The surface covered by this nanobody lay mostly on the helices of its target, a Txe/YoeB family addiction module toxin, and extended onto a neighboring strand.

Target: MPALTSIFFTHQAIADLEYWGKHNPDRLVKIGQLIDDAMKNPRKGIGLPKPLKYSLEGLWSRRITLEHRLVYSFDKTTLNIIQARHHYEDL

Starting nanobody: QVQLQESGGGLVQAGGSLRLSCAASGSILSISLVGWYRQAPGKQRELVAVITRGGAIYADSVKGRFTISRDNAKNTVYLQMDSLRPEDTAVYYCNAVDSSPGGKAYWGQGTQVTVSS

Numbering ran sequentially along each chain, not by an antibody scheme. The covered surface mixed nonpolar residues (F9, I14, L28, V29) with charged ones (E18, K22, D36). All structures and binding effects were computed, not measured, and may be mistaken. Each mutant was compared with the baseline, the best design up to that point.

## Mutant 1

Binding-wise, the mutant with G to V at position 103 was predicted to be impaired. This CDR3 glycine had only grazed target V29, and the mutant could not be placed reliably. The loop may have needed glycine's flexibility.

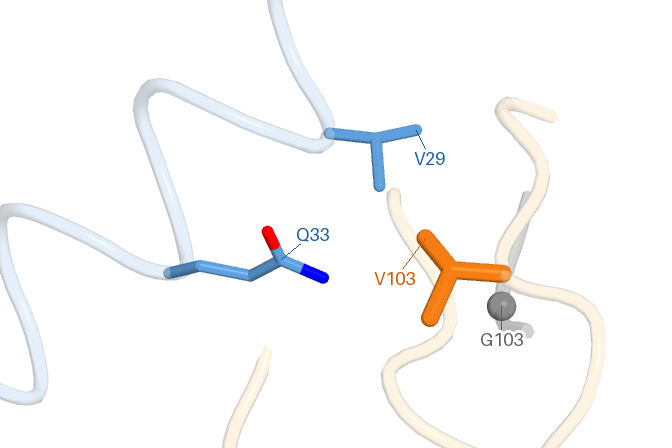
G to V at position 103, overlaid on the earlier pose near target V29 and Q33, with the old side chain gray, the new one orange and target residues blue. These views use one predicted model apiece and draw its polar contacts as dashes; only those that persist from model to model count as bonds in the text.

## Mutant 2

The changes were G to L at position 55 and S to L at position 99, and the predicted hold was looser. Binder G55 had brushed target I7, while S99 had hydrogen-bonded to target Q33 and D36. No dependable pose emerged. Leucine lacks serine's hydroxyl, but either mutation could have been responsible.

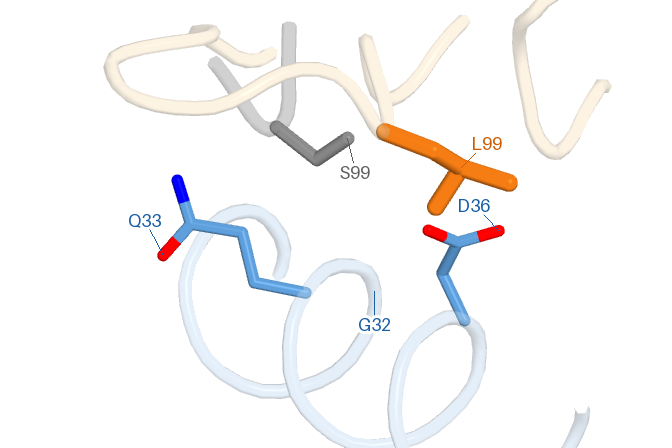
S to L at position 99, with target G32, Q33 and D36.

## Mutant 3

With V to A at position 97 and K to R at position 104, the nanobody seemed, in the model, to bind far more strongly. Binder A97 kept valine's packing against target L28 and V29. Where K104 had skimmed target V29, R104 packed against target D26 and formed a salt bridge, a pairing suited to arginine's broad, positive tip. Binder A105 gained a backbone hydrogen bond to D26, while S99 lost its packing on target Q33. Neither mutation was tested alone, and both entered the baseline.

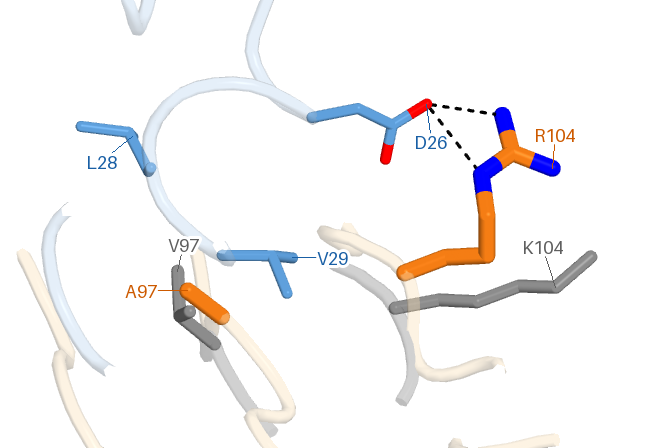
V to A at position 97 and K to R at position 104, with target D26, L28 and V29.

## Mutant 4

Predicted binding was badly impaired by A to I at position 97 with D to I at position 98. Binder A97 had rested on target L28 and V29, which left D98 at the margin, hardly touching V29. The mutant's placement was uncertain, perhaps because two branched side chains crowded CDR3.

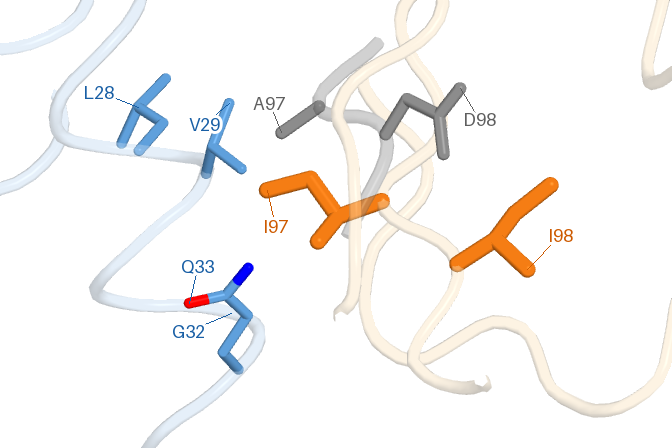
A to I at position 97 and D to I at position 98, with target L28, V29, G32 and Q33.

## Mutant 5

The change was A to Y at position 105, and the modelled grip was much looser. Alanine had packed against target P25, its backbone bonded to target D26. Tyrosine yielded no credible pose, suggesting too little room for a ring.

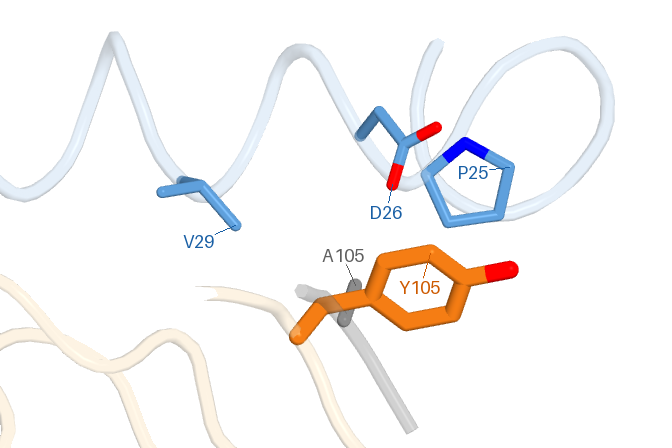
A to Y at position 105, with target P25, D26 and V29.

## Mutant 6

The mutant with T to D at position 52 and D to A at position 98 was expected to bind far less strongly. Binder T52 had lightly touched target I7 and F9, and D98 had grazed target V29. The binding mode was unresolved. A charge beside nonpolar residues may have been costly, though that mutation was not isolated.

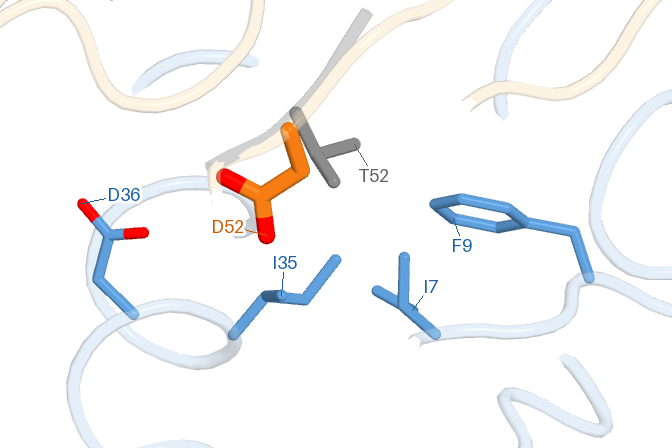
T to D at position 52, with target I7, F9, I35 and D36.

## Mutant 7

For binding, L to M at position 33 with A to R at position 97 was a large predicted setback. Binder L33 had packed on target L28 and G32, and A97 on target L28 and V29. No convincing complex formed. Arginine plausibly suited this nonpolar patch poorly, but methionine may have contributed.

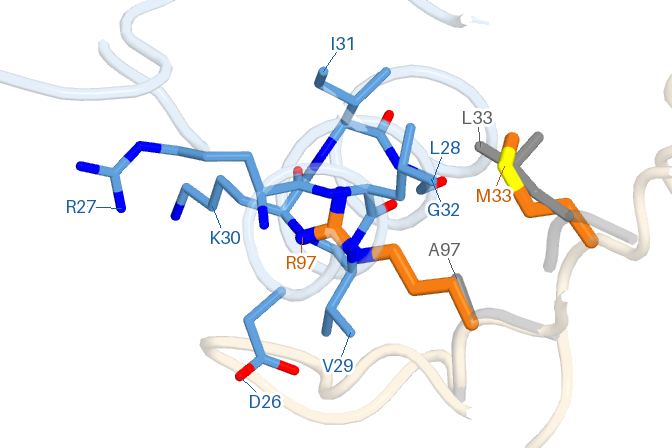
A to R at position 97 and L to M at position 33, overlaid on the earlier pose with target D26 through G32.

## Mutant 8

The change was S to M at position 32, and the computed hold was far looser. This CDR1 serine had sat against target G32, where the absence of a side chain allows a close approach. Methionine, possibly too long, left the pose in doubt.

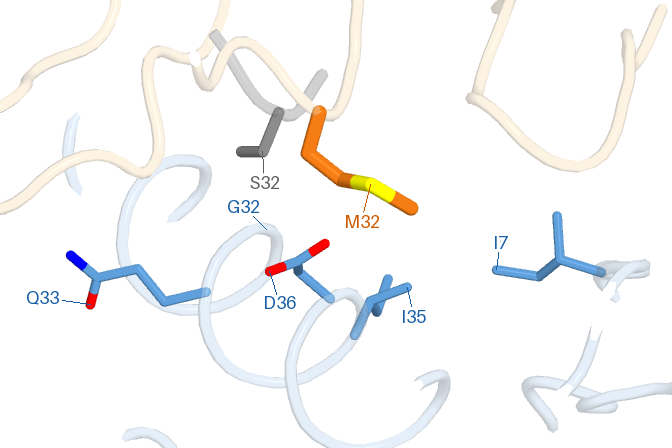
S to M at position 32, with target I7, G32, Q33, I35 and D36.

## Mutant 9

Combining S to M at position 32 with S to I at position 99 appeared, computationally, to weaken binding greatly. Binder M32 reached beyond target G32 to I35 and D36. Binder I99 kept the backbone hydrogen bond to target Q33 and packed on G32, Q33 and D36, while binder R53 lost its packing on D36. Greasy side chains around that acidic residue may have offset the added contact.

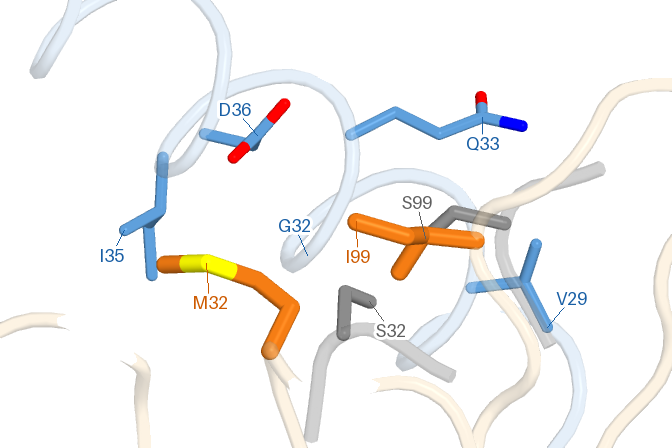
S to I at position 99 and S to M at position 32, with target V29, G32, Q33, I35 and D36.

## Mutant 10

Binding-wise, the mutant with I to G at position 57 was predicted to be greatly improved. Isoleucine had packed on target F9 and I14, which glycine scarcely reached. However, binder L47 gained packing on target I14, V50 on target F9, and T52 on target I35. Removing bulk apparently let these neighbors settle closer. G57 joined the baseline.

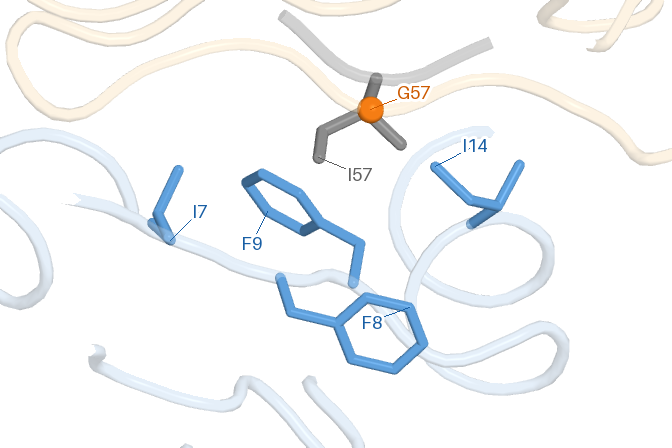
I to G at position 57, with target I7, F8, F9 and I14.

## Mutant 11

The change was S to N at position 32, and the predicted hold was neither tighter nor looser. Asparagine kept the packing on target G32, hydrogen-bonded to its backbone and reached target D36. Binder G54 gained a backbone hydrogen bond to target I7, but T52 lost packing on target I35, as did W107 on target P25. The gains and losses seemed to cancel, and S32 stayed.

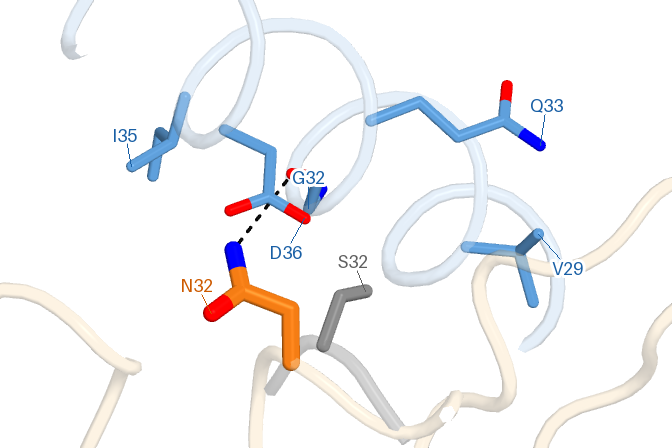
S to N at position 32, with target V29, G32, Q33, I35 and D36.

## Mutant 12

With A to G at position 105, the nanobody was expected to bind much less strongly than the baseline. Alanine had contacted target P25 and D26, whereas glycine gave no trustworthy pose. Since tyrosine had also fared badly, a methyl group may have offered the best balance of packing and size.

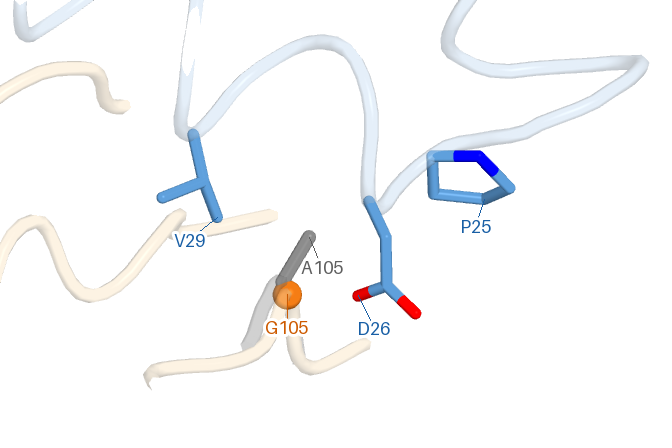
A to G at position 105, overlaid on the earlier pose with target P25, D26 and V29.

## Mutant 13

Modelled binding was severely impaired by L to Y at position 33. Leucine had lain against target G32, while tyrosine packed on target F9, L17 and L28 in a shifted pose. Binder Q44 lost its hydrogen bond to target K22, and L47 lost both its packing on target I14 and its backbone bond to target E18. Accommodating the ring apparently displaced the framework.

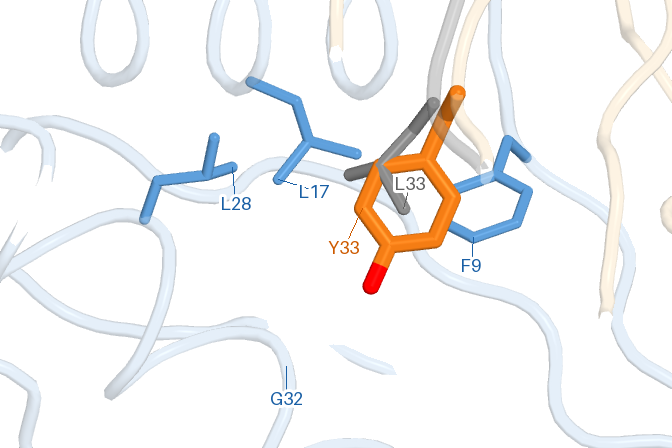
L to Y at position 33, with the old binder overlaid on the new pose beside target F9, L17, L28 and G32.

## Mutant 14

The changes were S to I at position 32 and R to H at position 104, and the predicted grip was far looser. The nanobody adopted a different pose, with position 32 moving from target G32 to I14. H104 lay on target F8, without arginine's salt bridge to D26. Histidine, shorter and mostly neutral, was probably a poor substitute, although isoleucine could also have driven the move.

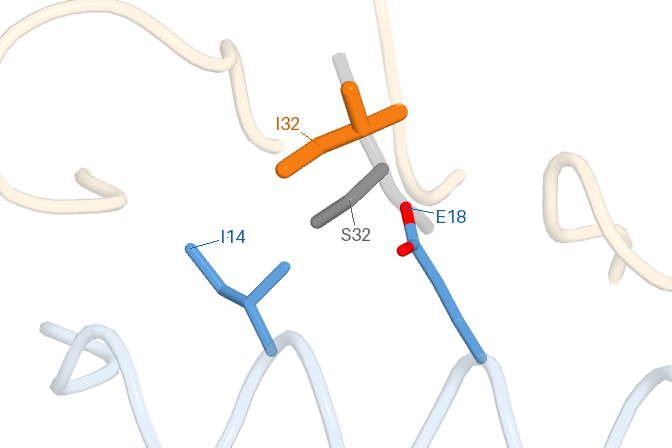
S to I at position 32, with the old binder overlaid on the new pose beside target I14 and E18.

## Mutant 15

The mutant with S to V at position 99 seemed, in the model, to bind about as strongly as the baseline. Valine kept the packing on target Q33 and added V29, but lost the backbone hydrogen bond to Q33. Binder S32 gained hydrogen bonds to target G32 and D36, and T52 packed on target F9, while W107 lost packing on target P25. The trade looked even, and S99 stayed.

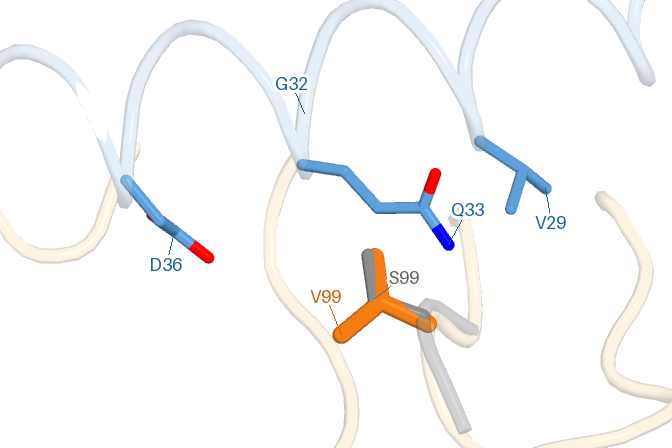
S to V at position 99, with target V29, G32, Q33 and D36.

## Mutant 16

Binding-wise, L to V at position 33 with G to S at position 55 brought a large predicted loss. Binder L33 had packed on target G32, and G55 had just brushed target I7 and F9. The mutant could not be positioned with confidence, and these sparse contacts did not explain the loss.

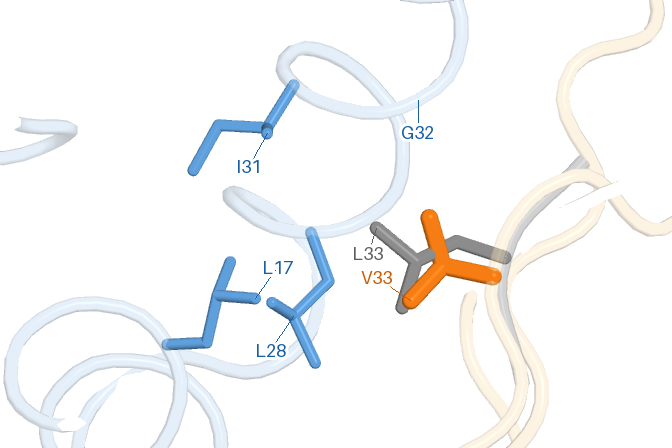
L to V at position 33, with target L17, L28, I31 and G32.

## The final design

The best design was mutant 10, carrying I to G at position 57, V to A at position 97 and K to R at position 104. It had a confidently modelled interface and was predicted to bind far better than the start.

Final nanobody: QVQLQESGGGLVQAGGSLRLSCAASGSILSISLVGWYRQAPGKQRELVAVITRGGAGYADSVKGRFTISRDNAKNTVYLQMDSLRPEDTAVYYCNAADSSPGGRAYWGQGTQVTVSS

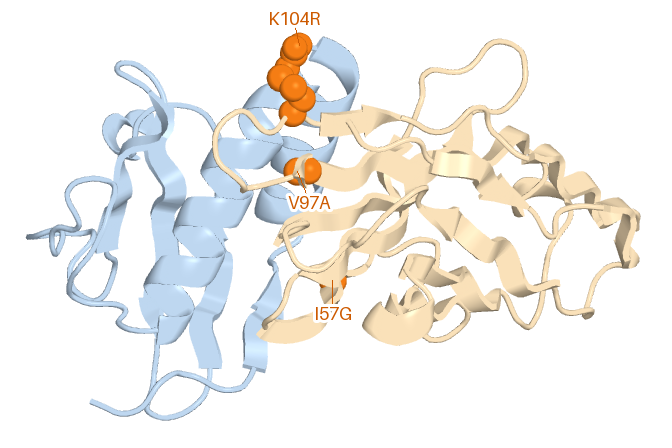
The whole final complex, with the target pale blue, the binder pale orange and side chains that differ from the start as orange spheres.

The predictions favored a close nonpolar fit supported by charge pairs. Binder L47, V50 and T52 covered target F9, I14, L17 and I35, apparently helped by glycine at position 57. Alanines at 97 and 105 suited target L28, V29 and P25, with binder Y37 and W107 lying over target G21. Arginines at 53 and 104 paired with target D36 and D26, while binder Q44 and D60 hydrogen-bonded to target K22 and H11.

Near target G32 and Q33, the predictions favored leucine at binder position 33, serine or asparagine at 32, and serine or valine at 99. They argued against methionine at 32, tyrosine at 33, valine at 103, and either glycine or tyrosine at 105. Less certainly, since these mutations came in pairs, they also disfavored bulk at 97, negative charge at 52, and replacing G55, D98 or R104.